# Mutating a minibinder against the receptor kinase GSO1

The starting design was a 71-residue minibinder that laid one of its strands alongside a strand of its target, a portion of the LRR receptor-like serine/threonine-protein kinase GSO1 from asterids. All structures and binding effects described here were predicted by computation, not measured in a laboratory.

Target sequence: MLYGSIPTCLGELKSFRRLYLDSNKLESAVPLNLWNLKDLLELNLSLNSLRGSLPSEIKNLEVVNQLDLSQNQFSGDIPSSTGSMQSLVSLFFAHNKFQGSIPESLGNIRSLESLDLSYNNVSGLIPKSLETLNYLQYFEVSHNRLEGEIPVGGRFANFTAQSFLQNYALCSET

Starting design: MTEEIVIYVEEDGDPPLRLVGRMTRAELASLVRALEAQVEGTGLRVEAYREDEGPDEAEWLIESAKAEVAR

In silico complex, binder last:
């Protein structure tokens, strides 16, 4: 197992396409230059002890299709710039300390098939913009502080109550 | 020089780190040296191979890159 900080030299090679650092004992914040790996298709940092907030520069992962930050200690808001990553197929942020609202801009990621924000501290509404995600097959927001109406249109008609359990005051219109 | 290189750090079972990307031999040598320093004393090894050739030539690729830079 690797431990300590993510080496900053990993962010210096802009031509990386896939980076897998999952299931280690890495800690500290992600080096800022890692978010500038413009050719990166897949980034897996899951199952570590990484902390800190995601910067707006996450949008610089312009071609990433799979981003897995699950099971860490990431905190702060999910940046609205996350919605600029138009190639995303899978976005896994589960089991962190994310707070604030789910950005409306995630509804701009038309290719998105999997979204998991479960086991965080996100609050506010589930954005109705997510109803436009025609390919969404996996959606999880359980164990958060979400409230208000659950979207009923589009792919949301197919999700079960399991996706929404353990929130503040989520309700269905029916 | 635009070859897809797999760099990994080996431990029992699945490798704990795997990097894939296009890099020059100088970039490969530099990155491998940085990773070797980070895993020094742990028993872990840094390996690399060309994605289209597989891991059989892993040690040879690193040594050839380091020798090229040293010139």
């Amino acid at each position: 197992m690797l431990y300590g900080s993510i080496p900053t030299c990993l962010g210096e090679l802009k031509s990386f396409r896939r980076l897998y650092l999952d299931s280690n004992k890495l800690e500290s914040a992600v080096p800022l230059n890692l978010w500038n790996l413009k050719d990166l298709l897949e980034l897996n940092l899951s199952l570590n002890s990484l902390r800190g907030s995601l910067p707006s520069e996450i949008k610089n992962l312009e071609v990433v299709n799979q981003l897995d930050l699950s099971q860490n200690q990431f905190s702060g808001d999910i940046p609205s710039s996350t919605g600029s990553m138009q190639s995303l197929v899978s976005l896994f942020f589960a089991h962190n300390k994310f707070q604030g609202s789910i950005p409306e801009s995630l509804g701009n990621i038309r290719s998105l098939e999997s979204l998991d924000l479960s086991y965080n501290n996100v609050s506010g509404l589930i954005p109705k913009s997510l109803e436009t995600l025609n390919y969404l097959q996996y959606f999880e927001v359980s164990h958060n502080r979400l409230e208000g109406e659950i979207p009923v249109g589009g792919r949301f008609a197919n999700f079960t109550a399991q996706s929404f359990l353990q929130n503040y005051a989520l309700c269905s219109e029916t | 020089m635009t070859e897809e290189i797999v760099i990994y750090v080996e431990e029992d079972g699945d490798p704990p780190l795997r990097l894939v990307g296009r890099m020059t031999r100088a970039e490969l040598a530099s990155l491998v040296r940085a990773l070797e320093a980070q895993v020094e004393g742990t028993g872990l090894r840094v390996e690399a191979y060309r994605e289209d050739e597989g891991p059989d030539e892993a040690e040879w690729l690193i040594e050839s890159a380091k020798a090229e830079v040293a010139r």

In the binder's second strand, Arg18 and Val20 formed backbone hydrogen bonds with target Arg17, Arg18 and Tyr20, while binder Leu17 and Leu19 rested on a hydrophobic patch. The binder's first helix covered target Pro7, Cys9, Leu13 and Phe16. Salt bridges joined binder Glu4 to target Arg17 and binder Glu51 to target Arg18.

Each step below was made on the best design so far, called the parent, and compared with it.

## Step 1. Glu4 to Lys

Mutating Glu4 to Lys, in the binder's first strand, was predicted to be unfavorable for binding. The glutamate had formed a salt bridge with target Arg17, and the mutant could not be placed reliably on the target. Exchanging that attraction for repulsion was the likely cause. The parent was kept.

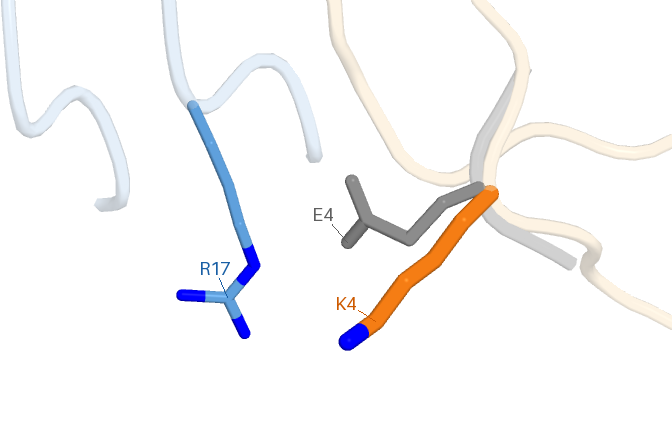
Binder Glu4 to Lys beside target Arg17, with the old side chain in gray, the new one in orange and the target in blue. Each close-up shows one of several predicted models, with close polar atoms joined by dashes; the text follows the consensus of the predictions, so the two can differ.

## Step 2. Ala34 to Asn

With Ala34 changed to Asn in the first helix, the binder's predicted affinity held steady. Both side chains lay against target Cys9, suggesting room for a somewhat larger, polar group. Binder Gln38 lost its hydrogen bond to the backbone of target Ser5 without evident cost. Alanine stayed.

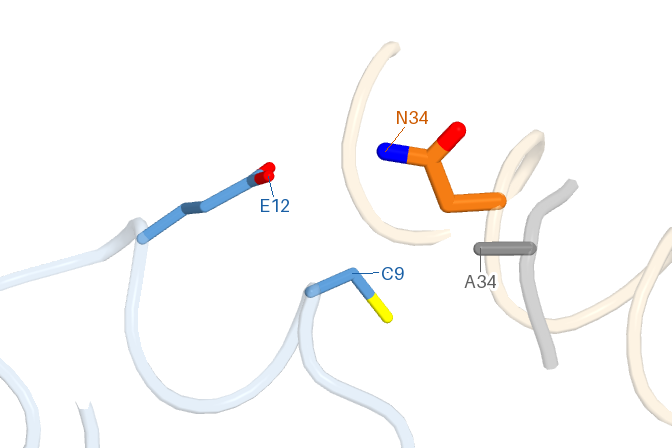
Binder Ala34 to Asn, with target Cys9 and Glu12.

## Step 3. Glu11 to Asp

If tested, the binder loop mutation Glu11 to Asp would be expected to come out level with the parent. Glutamate had hydrogen-bonded to the backbone of target Met1, whereas aspartate, one carbon shorter, made no lasting contact. That bond apparently contributed little. The mutation was not adopted.

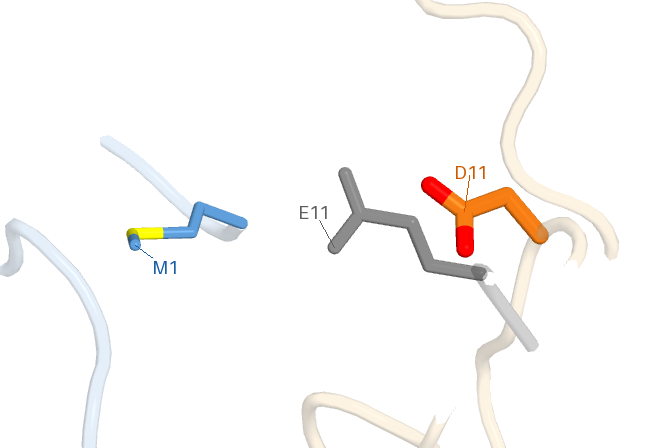
Binder Glu11 to Asp, with target Met1.

## Step 4. Leu19 to Phe and Leu31 to Ile

Together, Leu19 to Phe and Leu31 to Ile were computed to be unfavorable for binding. From the second strand, binder Leu19 had touched target Leu10, Phe16 and Leu19; from the helix, binder Leu31 had touched target Cys9, Leu13 and Phe16. The mutant had no dependable bound arrangement. Since both replacements were hydrophobic, shape was the probable problem, though neither could be blamed individually. Both were dropped.

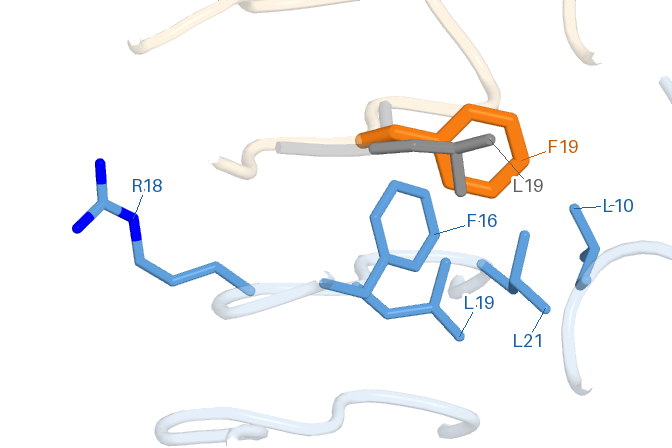
Binder Leu19 to Phe, with target Leu10, Phe16, Arg18, Leu19 and Leu21.

## Step 5. Leu44 to Gln

With Leu44 changed to Gln, modelled affinity stayed about the same. This binder loop position only grazed target Met1 and Leu2, before and after, so a polar side chain probably had little hydrophobic contact to give up. The parent was unchanged.

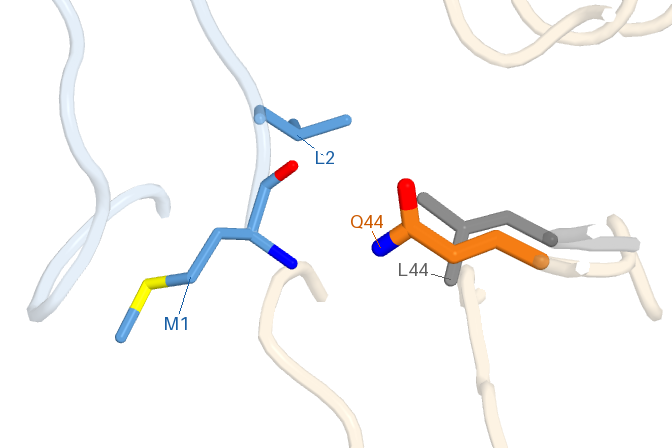
Binder Leu44 to Gln, with target Met1 and Leu2.

## Step 6. Arg22 to Lys

Arg22 to Lys, in the binder's second strand, was predicted to finish even with the parent. Its hydrogen bond to target Ser15 came from the binder backbone and survived the exchange. Lysine placed a positive charge near target Arg17, with no apparent penalty. Arginine was retained.

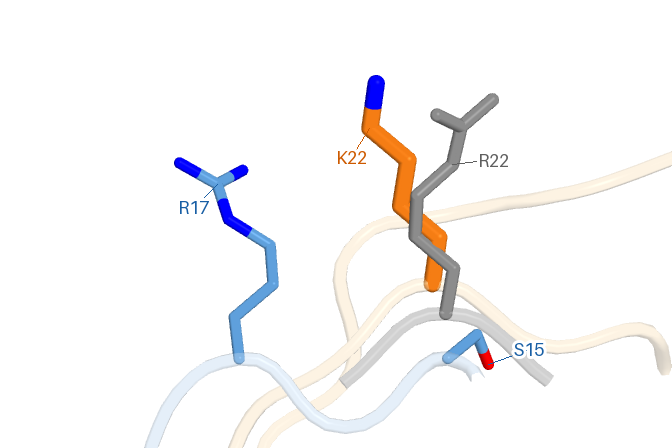
Binder Arg22 to Lys, with target Ser15 and Arg17.

## Step 7. Val20 to Thr

Val20 to Thr was predicted to favor binding. Threonine resembles valine in its branched shape and suits a strand, but it also carries a hydroxyl. It preserved the binder's backbone pairing with target Arg17 and Arg18, still leaned on the latter, and added a hydrogen bond to that residue's backbone, a plausible source of the gain.

Nearby, binder Leu17 took over from binder Leu19 in touching target Leu10, and binder Arg22 settled against target Arg17. Binder Gln38 lost its bond to target Ser5, and binder Glu51 its salt bridge. This design became the parent.

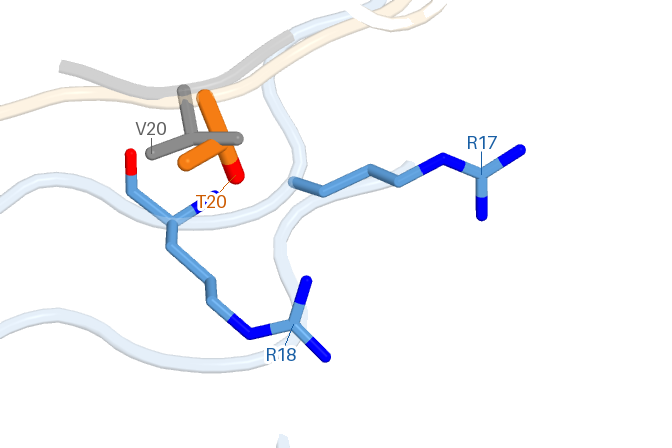
Binder Val20 to Thr, with target Arg17 and Arg18.

## Step 8. Leu19 to Ala

With binder Leu19 changed to Ala, computed affinity held steady. Even a methyl group still reached target Phe16 and Leu19, suggesting that the strand ran close enough to make leucine's full length unnecessary. Leucine remained in the parent.

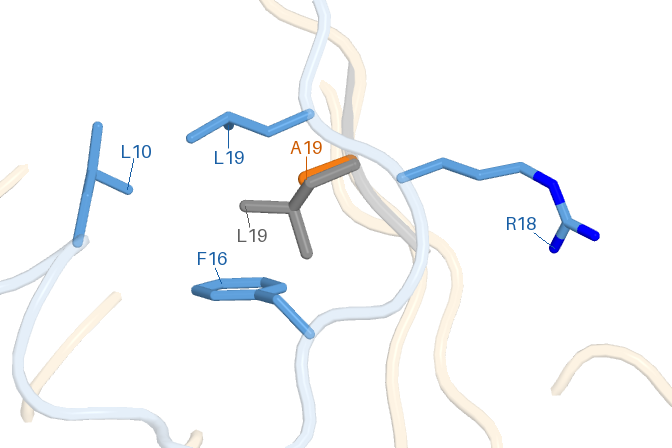
Binder Leu19 to Ala, with target Leu10, Phe16, Arg18 and Leu19.

## Step 9. Gln38 to Trp

In a test, Gln38 to Trp in the binder's first helix would be expected to come out ahead of the parent. Glutamine had rested only on target Pro7. Tryptophan kept that contact and extended to target Leu2, Leu21 and Leu26. Its broad ring probably buried hydrophobic surface that the slimmer, polar glutamine had left uncovered. Trp38 was carried forward with Thr20.

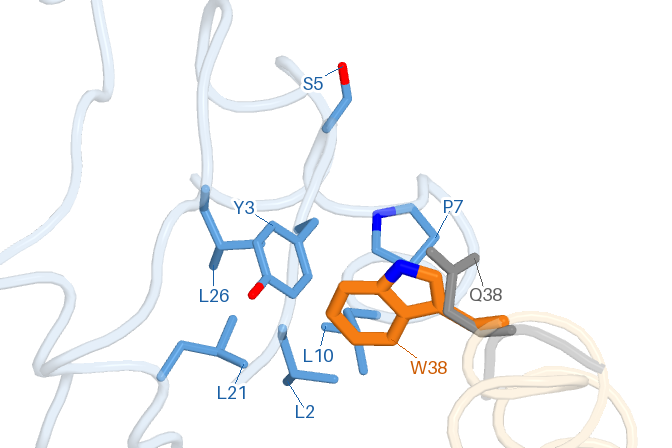
Binder Gln38 to Trp, with target residues including Leu2, Pro7, Leu21 and Leu26.

## Step 10. Arg22 to Glu

Arg22 to Glu was neutral for predicted binding. The binder's arginine had lain against target Arg17 despite their like charges. Glutamate formed a salt bridge there, keeping both the packing and the backbone bond to target Ser15. The contacts did not explain why the better charge match brought no gain. The parent was kept.

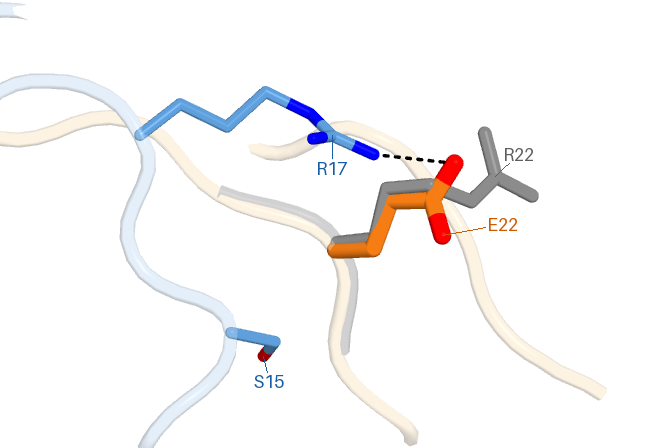
Binder Arg22 to Glu, with target Ser15 and Arg17.

## Step 11. Pro16 to Tyr and Thr20 to Val

With Pro16 to Tyr and Thr20 to Val introduced, predicted affinity was essentially unchanged. In the binder loop, tyrosine kept proline's contact with target Leu2 and its backbone bond to target Asn24, and added packing against target Met1 and Asn24. Valine gave up threonine's extra hydrogen bond.

Binder Trp38 gained a bond to the backbone of target Tyr3 but left target Leu21, binder Glu51 regained its salt bridge, and binder Arg22 lifted off target Arg17. Gains and losses may have cancelled. Neither mutation was kept.

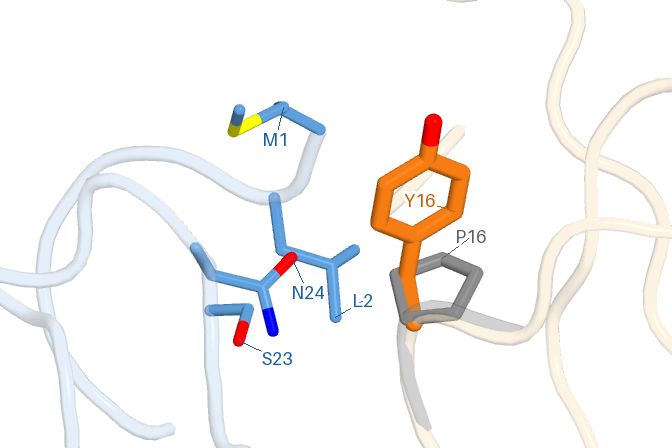
Binder Pro16 to Tyr, with target Met1, Leu2, Ser23 and Asn24.

## Step 12. Arg18 to Glu and Gly21 to Tyr

A binder carrying Arg18 to Glu and Gly21 to Tyr was predicted to fall far behind the parent. Binder Arg18 had paired with target Tyr20 through the backbone and lain against it, while binder Gly21 had just brushed target Ser15, Phe16 and Arg17. No convincing complex emerged for the mutant. Lost arginine packing, or a ring crowded into glycine's place, could have disrupted the strand pairing. Both mutations were discarded.

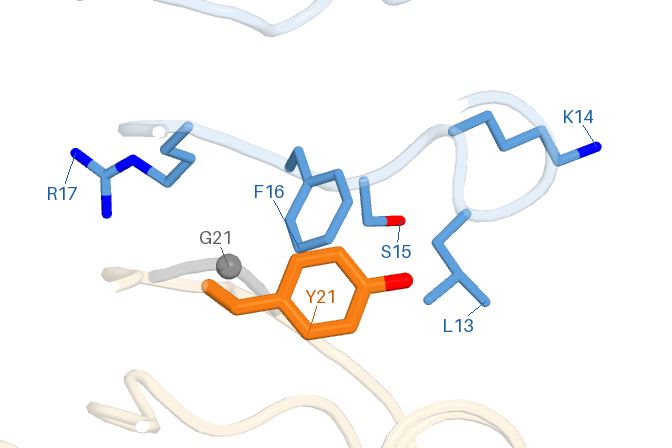
Binder Gly21 to Tyr, with target Leu13 through Arg17.

## Step 13. Arg22 to His and Leu44 to Ile

Arg22 to His with Leu44 to Ile was computed to be strongly unfavorable for binding. The binder's new histidine kept the bond to target Ser15 and the packing against target Arg17, to which it also hydrogen-bonded. Isoleucine lost leucine's faint contact with target Met1 and Leu2. These modest changes did not account for so large a loss. The parent stood.

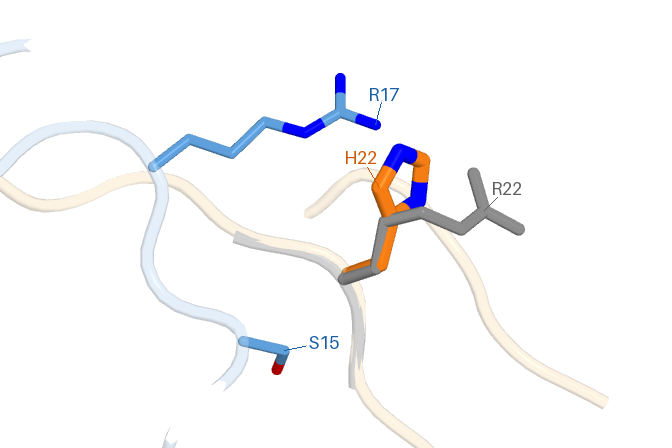
Binder Arg22 to His, with target Ser15 and Arg17.

## Step 14. Leu44 to Ile

With Leu44 to Ile introduced alone, modelled affinity fell. Isoleucine still skimmed target Met1 and Leu2, and binder Leu17 gained contact with the latter, so the contacts offered no explanation. Because glutamine had been tolerated, branching next to the backbone may have strained the loop. The loss was smaller than in step 13, suggesting that histidine had added to that penalty. Leucine stayed.

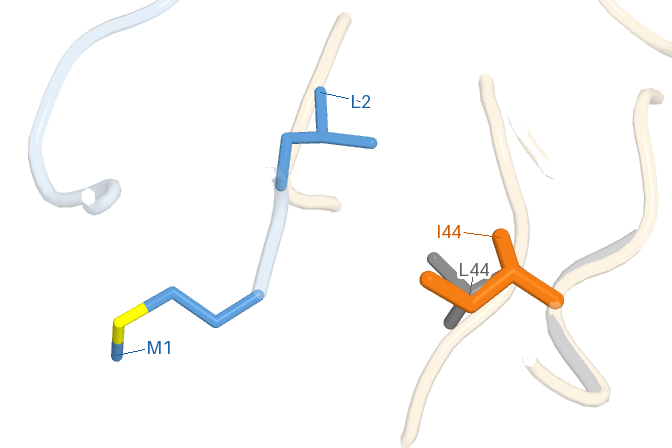
Binder Leu44 to Ile, with target Met1 and Leu2.

## Step 15. Leu19 to Tyr

If tested, binder Leu19 to Tyr would be expected to trail the parent by a wide margin. Leucine had fitted against target Phe16 and Leu19, whereas the mutant could not be positioned with confidence. A bulky ring with a polar tip probably did not fit this close hydrophobic site, a reading consistent with the tolerated alanine and with the phenylalanine in step 4. The mutation was rejected.

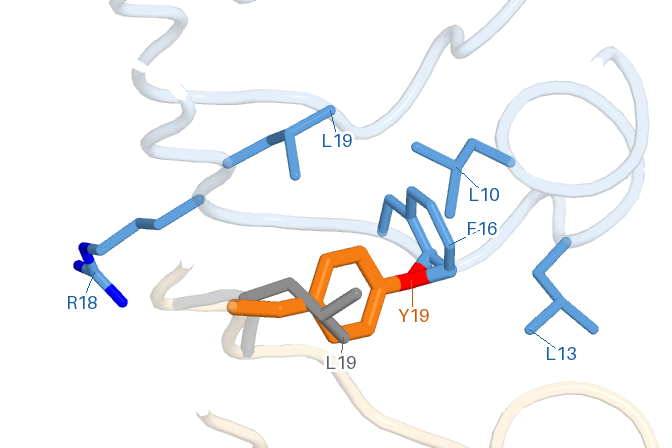
Binder Leu19 to Tyr, with target Leu10, Leu13, Phe16, Arg18 and Leu19.

## Step 16. Leu31 to Ala

Leu31 to Ala was predicted to be unfavorable for binding. Leucine had reached from the binder's helix to target Phe16, but alanine met target Leu13 instead. Binder Met23 and Glu27 lost contact with that leucine, and binder Thr20 lost its extra hydrogen bond. New contacts, from binder Leu17 to target Leu2 and binder Glu27 to target Ser15, apparently did not compensate for the disturbed packing. The parent was retained.

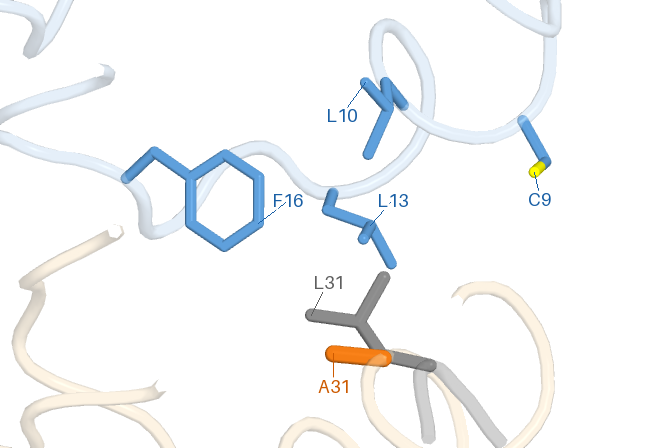
Binder Leu31 to Ala, with target Cys9, Leu10, Leu13 and Phe16.

## Step 17. Val9 to Ile and Ala34 to Ser

With Val9 to Ile and Ala34 to Ser introduced, the binder's predicted affinity rose. In the first strand, valine had made no consistent target contact, while the longer isoleucine reached target Leu2. Serine sat against target Cys9 as alanine had, and binder Thr20 lost its packing against target Arg18. The added hydrophobic contact may have helped, but neither mutation was tried alone, so the gain belonged to the pair. Both were kept.

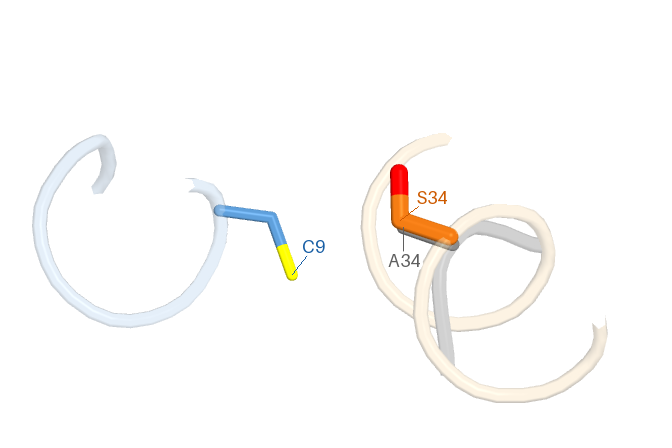
Binder Ala34 to Ser, with target Cys9.

## The resulting design

The best design combined Val9 to Ile, Val20 to Thr, Ala34 to Ser and Gln38 to Trp. It was predicted to bind far better than the starting design, and its interface was modelled with confidence.

Final sequence: MTEEIVIYIEEDGDPPLRLTGRMTRAELASLVRSLEAWVEGTGLRVEAYREDEGPDEAEWLIESAKAEVAR

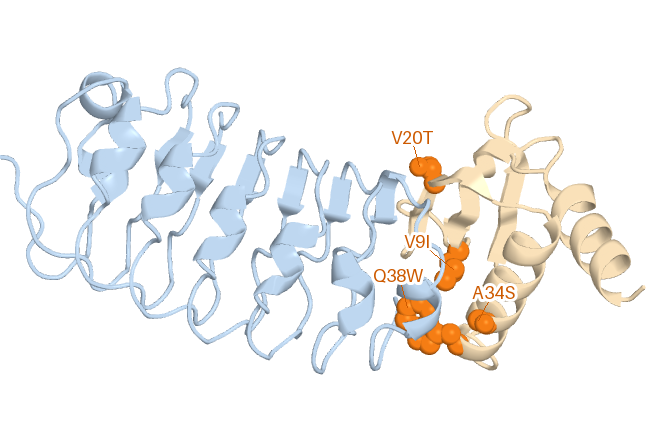
The final complex, with the target in pale blue, the binder in pale orange and side chains that differ from the start as orange spheres.

## What this target wants from a binder

The predictions favored a binder strand paired with target Arg17 to Tyr20 through binder positions 18 and 20, with threonine at 20 supplying an extra hydrogen bond. Around it they favored well-fitted hydrophobic side chains: tryptophan at 38 over target Leu2, Pro7, Leu21 and Leu26, leucine at 31 against target Phe16, and leucine or alanine at 19. Isoleucine at 9 and serine at 34 were favored together.

Charge mattered unevenly near target Arg17. Glutamate was preferred to lysine at binder position 4, whereas arginine, lysine and glutamate served about equally at 22. The predictions argued against tyrosine at 19, alanine at 31 and isoleucine at 44, especially alongside histidine at 22. They also disfavored combining phenylalanine at 19 with isoleucine at 31, or glutamate at 18 with tyrosine at 21.